Side-chain replacements in a minibinder against ribosomal protein uL29

A largely helical protein surface poses a chemical problem: a binder must cover its exposed nonpolar side chains while offering partners to the polar groups among them. The target here was large ribosomal subunit protein uL29 from a Chloroflexota bacterium, and the binder had 94 residues. All structures were modelled, and every statement about binding is a prediction from them, not a measurement.

Target sequence: MANKRTADLRQLETRELELRLEEAQNDLMGTRFNLATRQTENTSRLADARHQIARIKTLLTEREQEA

Starting binder: SEIDAELAEIAGNIENAARYAEPVLDGPVTLRVPAPGGPPGEPEVVTITRAFLIRILEAKLRRLDELAPSDSPSQRRLREEAIRRINELLRQLQ

Predicted structure:
Amino acid sequence: MANKRTADLRQLETRELELRLEEAQNDLMGTRFNLATRQTENTSRLADARHQIARIKTLLTEREQEA
Amino acid sequence: SEIDAELAEIAGNIENAARYAEPVLDGPVTLRVPAPGGPPGEPEVVTITRAFLIRILEAKLRRLDELAPSDSPSQRRLREEAIRRINELLRQLQ
């Protein structure tokens, strides 16, 4: 069963999911830089970014398999 | 405000990118990423390259564009200064 965040993402069109994936990947990159340079100590953003990327990739894969 | 917090974060990103802009011209720089709960003895790393810094700076430039317009004169000044600084670094890296 999908959680609420995955359910919200399912409502988006494939193009919108691709844009959200790019945004999440940029957020991950920025979060890694912030942690490595000690601009932040908040590691939960790292896990959140990784989880979001995984959710979006799963949905995009499902849509490819349905085409 | 959330905008003030984001502008401060971007300013910090700019300062950190400036610290690494010259070193990356001599080759990749590897930094540790603190990763609680990761495997023992295997720290996560990030490799800072010219391309990595350009991508960081370009992403922040796009975000600054999204933050306009602003009713706050101080927010507008911080945004304009950040844009100016990012463009200077991009010229140095390119």

In the starting model, the binder's first helix lay against target F33, N34, T37 and Q39. Its two strands reached target R32, F33, L35 and A36, and its second helix met target N26, M29 and F33. Each trial was built on and compared with the baseline, the best design up to that point. All replacements were in the binder.

Trial 1 replaced G with N at position 12, L with K at 31 and E with Y at 44. Taken together, these were predicted to weaken binding greatly. Binder L31 had rested against target A36, G12 had only grazed target Q39, and E44 had lacked a steady partner. The variant could not be placed reliably, so its contacts were unknown, though a charge at 31 plausibly suited a nonpolar contact poorly.

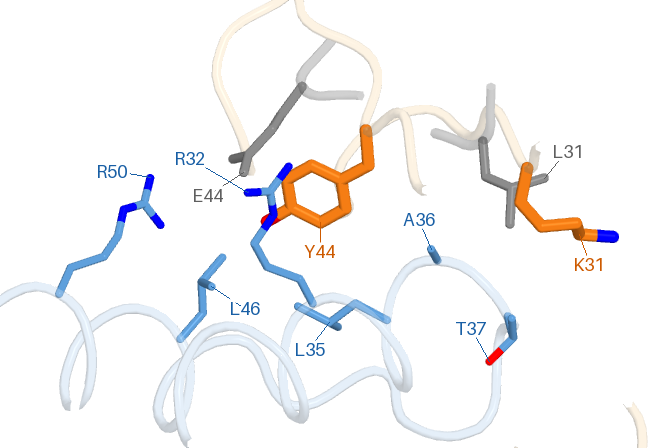
E to Y at 44 and L to K at 31 near target R32, A36 and R50, with old side chains gray, new ones orange and target residues blue. In every panel, a dashed line is a polar contact in that particular model; some don't hold up in repeat predictions, and the text doesn't count them.

Trial 2, V to I at position 46, F to S at 52 and I to A at 56, sharply weakened predicted binding. Binder V46 had only skimmed target R32 and A36, whereas F52 and I56 had both covered target M29 and F33. No dependable complex emerged, and the loss of that nonpolar bulk was a likely cause.

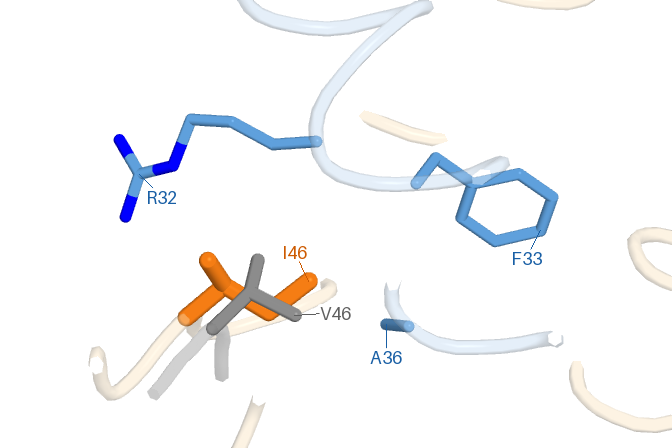
V to I at 46 near target R32, F33 and A36.

In trial 3, N to T at position 13, L to Y at 31 and I to F at 48 were computed to weaken binding severely. Binder N13 had hydrogen-bonded to target N34 and Q39, while L31 met target A36 and I48 met target F33. The variant's placement was uncertain. Threonine may have lacked the amide's reach, or the new rings may have fitted poorly.

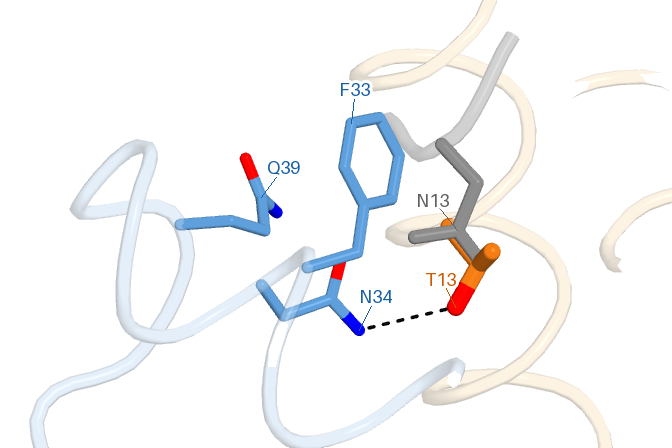
N to T at 13 near target F33, N34 and Q39.

The trial 4 variant, with E to K at position 9, E to R at 44 and L to I at 53, was expected to lose much affinity. Binder E9 had formed a salt bridge with target R45 and a backbone hydrogen bond with Q39, and binder L53 had touched target F33. No arrangement was trustworthy, but added positive charge near an arginine-bearing surface may have been repulsive.

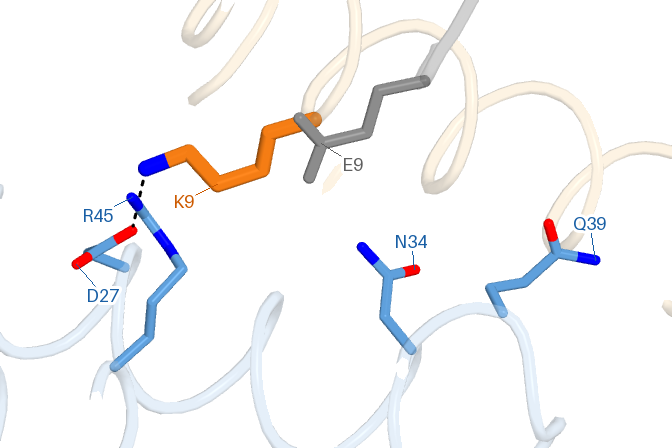
E to K at 9 near target Q39 and R45.

In trial 5, L to M at position 31, V to L at 33 and I to K at 56 pushed predicted binding far downward. The original side chains had lain against target A36, L35 and the M29 and F33 pair, respectively. The model gave no credible placement. A charge beside that nonpolar pair was a plausible liability, though it was not tested alone.

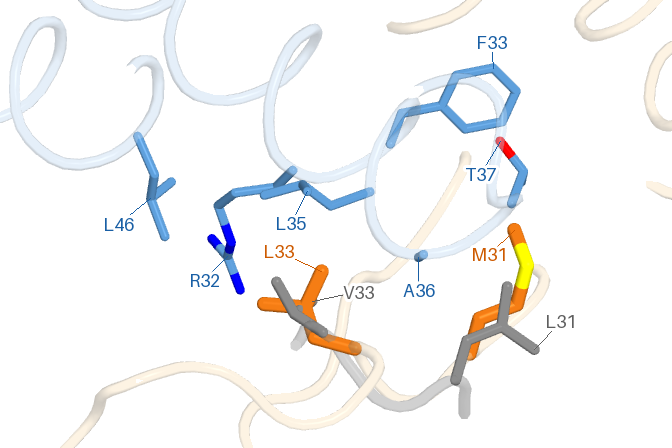
V to L at 33 and L to M at 31 near target F33, L35 and A36.

With A to Q at position 17, L to Y at 31 and I to P at 48, the trial 6 variant was expected to bind far less tightly. Binder A17 had brushed target F33, I48 had pressed against it, and L31 had met target A36. The new contacts were unresolved. Proline lacks a backbone NH and may have disturbed the second strand.

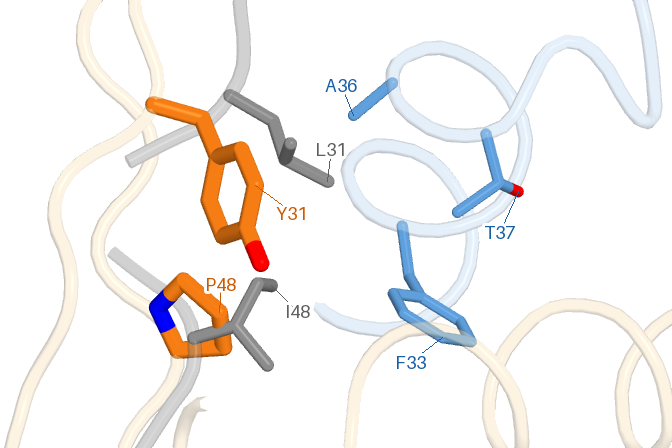
L to Y at 31 and I to P at 48, with the designs superimposed, near target F33, A36 and T37.

Trial 7, L to V at position 31, F to Y at 52 and R to I at 55, greatly weakened modelled binding. Binder R55 had hydrogen-bonded to target N26, which an isoleucine side chain cannot do. Valine also shortened the contact residue facing target A36, and tyrosine added a hydroxyl near target M29 and F33. Without a reliable complex, none could be singled out.

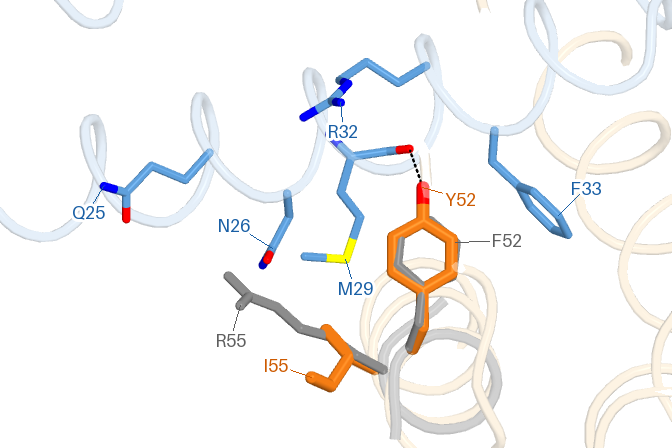
F to Y at 52 and R to I at 55 near target N26, M29 and F33.

In trial 8, E to V at position 9, N to D at 16 and R to L at 55 were predicted to weaken binding drastically. The replacements removed the charge that paired with target R45, the amide that bonded to target T37 and Q39, and the donor to target N26. The variant's position was again uncertain, so these polar losses were only a probable explanation.

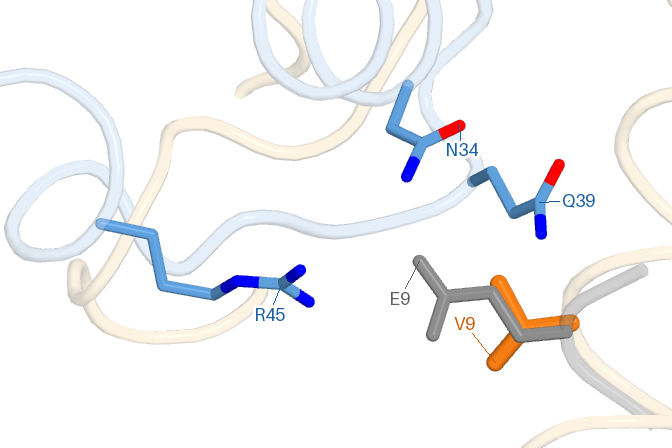
E to V at 9, with the designs superimposed, near target N34, Q39 and R45.

The trial 9 variant, with V to I at position 46 and I to Y at 56, was expected to gain affinity and became the baseline. Where valine had made only glancing contact, binder I46 lay against target M29, R32 and F33. Binder Y56 gave up isoleucine's contact with target M29 but covered G30, F33 and N34 and hydrogen-bonded to N34. Glycine's lack of a side chain probably left room for the ring.

Elsewhere, binder L31 reached target F33 and F52 reached target G30, while N13 lost its bond to target N34 and R55 its contact with target M29. Neither replacement was isolated, and I46 had not rescued trial 2.

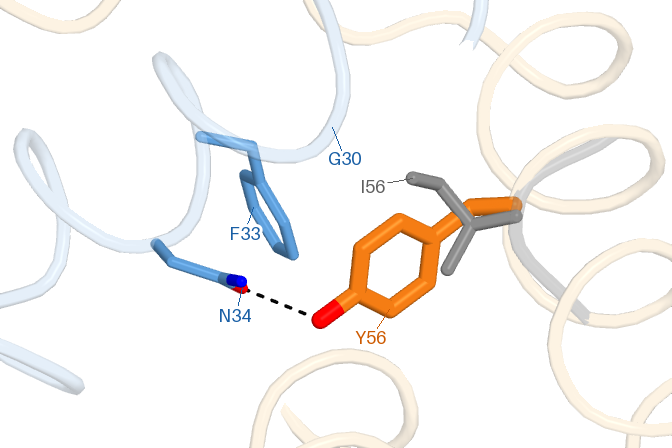
I to Y at 56, with the designs superimposed, near target G30, F33 and N34.

In trial 10, R to K at position 32 and G to S at 38 moved predicted binding essentially nowhere, and neither was kept. Lysine, like arginine, only grazed target A36, and serine lost glycine's faint contact with target R50. Binder V33 gained contact with target L35 without evident benefit.

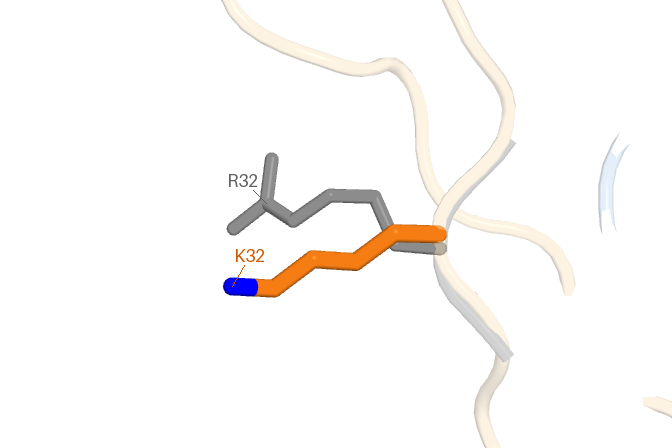
R to K at binder position 32, with no target residue near enough to draw.

Carrying G to S at position 12, P to L at 23 and E to R at 58, the trial 11 variant was predicted to bind more tightly and became the baseline. Binder S12 hydrogen-bonded to target Q39, which glycine had merely brushed. Positions 23 and 58 had no steady target contact before or after. Binder N16 lost its packing against target T37, though not its hydrogen bond, and P36 left target T43. The new bond may have helped, as may removing a proline and a glycine from the first helix.

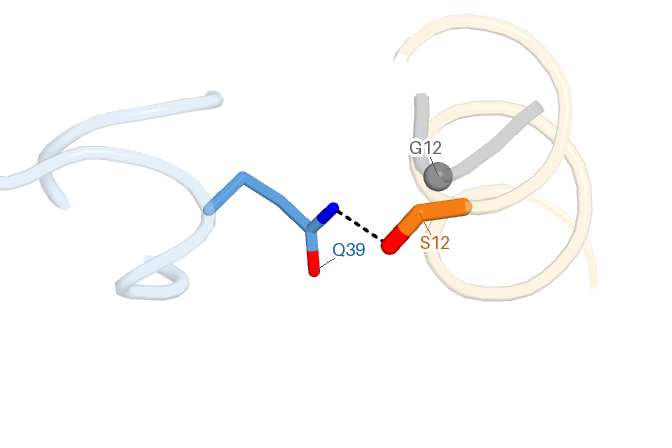
G to S at 12 beside target Q39.

Trial 12, N to S at position 16, Y to L at 20 and L to Q at 31, markedly weakened computed binding. Binder S16 stayed against target Q39 but lost the hydrogen bond to T37, and L20 kept target F33 but also lost T37. Binder Q31 gave up target F33 and scarcely reached A36, while F52 lost target G30. A new backbone bond from binder V45 to target R32 apparently could not offset the uncovering of T37 and F33.

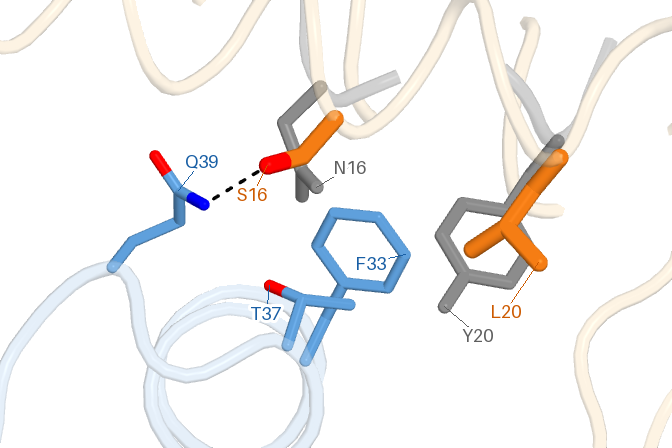
N to S at 16 and Y to L at 20 near target F33, T37 and Q39.

In trial 13, N to Q at position 16, F to V at 52 and R to H at 55 were predicted to leave binding about unchanged, and were not kept. Binder Q16 hydrogen-bonded to the backbone of target T37 and lay against T37 and Q39, while H55 preserved the bond to target N26. Binder V52 kept target M29 but lost G30 and F33. The retained polar bonds, with a new salt bridge from binder R62 to target E23, may have offset the missing ring.

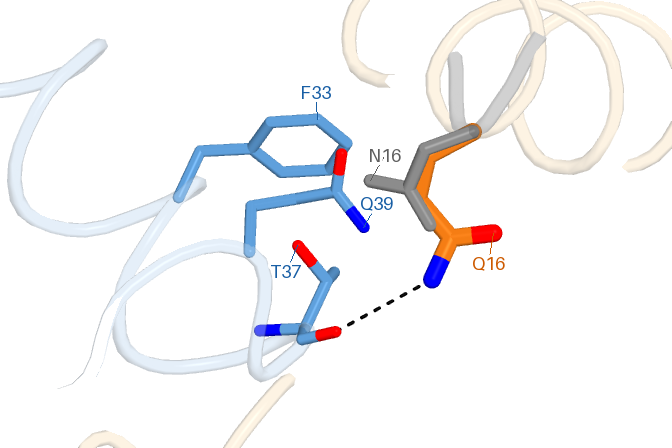
N to Q at 16 near target F33, T37 and Q39.

The trial 14 variant, with I to R at position 3, L to K at 25 and R to M at 32, was expected to gain affinity and became the baseline. Positions 3 and 25 had no steady partner before or after, and binder M32 skimmed target A36 as arginine had. The contacts did not explain the result.

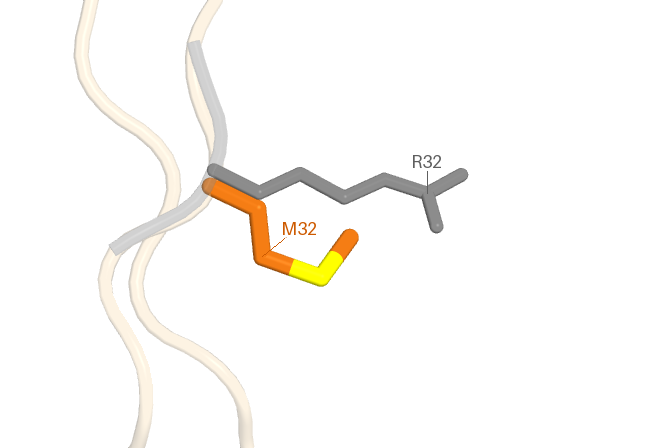
R to M at binder position 32, with no target residue near enough to draw.

In trial 15, P to A at position 36, E to L at 44 and I to T at 48 pushed predicted binding downward. In this baseline, binder E44 formed salt bridges with target R32 and R50, whereas leucine only grazed R32. Binder T48 still met target F33, and A36 brushed target T43. Binder N13 lost its bonds to target Q39, and R55 its bond to target N26. New contacts from binder P39 and E42 to target R50, and from the S12 backbone to target Q39, evidently did not compensate.

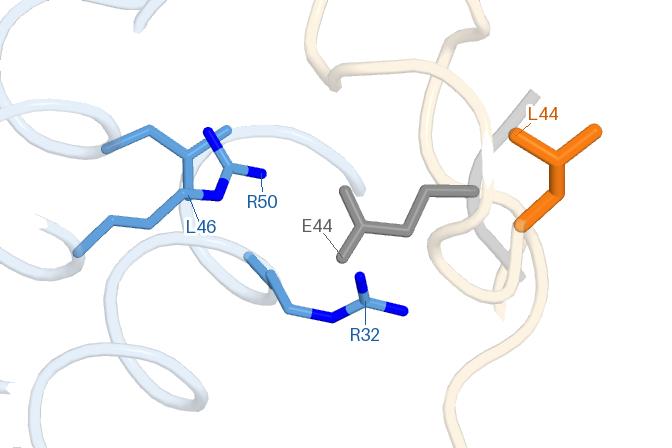
E to L at 44 near target R32, L46 and R50.

With E to D at position 44, F to Y at 52 and Y to T at 56, the trial 16 variant was expected to bind far less tightly. Binder D44 kept the charge but lost the salt bridges, probably for lack of reach. Binder T56 lost target G30, F33 and N34 and only brushed M29. Binder Y52 bonded to the backbone of target M29 but left G30. Despite some gains elsewhere, binder N13 also lost its bonds to target Q39, and L31 its contact with target F33.

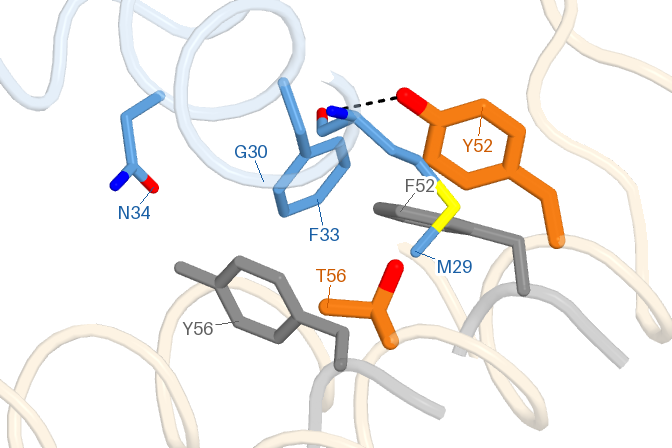
F to Y at 52 and Y to T at 56 near target M29, G30, F33 and N34.

The best design was that of trial 14, which also carried the replacements of trials 9 and 11. It had a confidently modelled interface and was predicted to bind far better than the starting binder.

Final binder: SERDAELAEIASNIENAARYAELVKDGPVTLMVPAPGGPPGEPEVITITRAFLIRYLRAKLRRLDELAPSDSPSQRRLREEAIRRINELLRQLQ

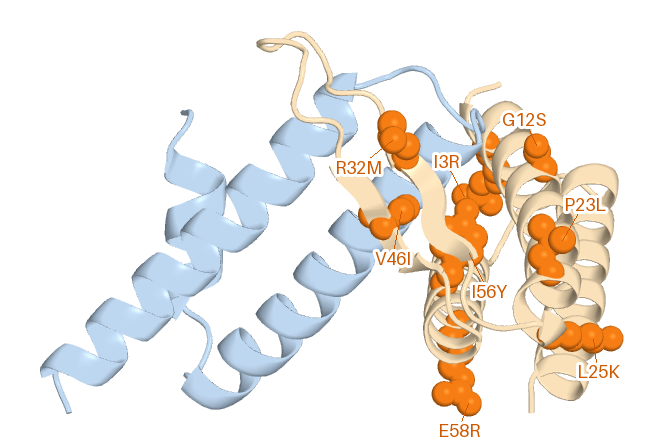
The final complex, with the target pale blue, the binder pale orange and side chains that differ from the start as orange spheres.

The predictions favored nonpolar cover around target F33 and neighboring M29, G30 and A36, supplied by binder Y20, L31, I46, I48, F52 and Y56. Tyrosine at 56 offered both a ring and a hydrogen bond to target N34, while valine at 52 was tolerated in one combination. Around this core, they favored hydrogen-bonding side chains: S12 and N13 for target Q39, asparagine or glutamine at 16 for target T37, and arginine or histidine at 55 for target N26. Glutamate at 44 suited target R32 and R50.

The predictions disfavored variants with small or charged residues at 56, aliphatic residues at 55, or any tested replacement of E9, L31, E44 or I48. Because replacements were always made in groups, these preferences remain inferences about individual positions.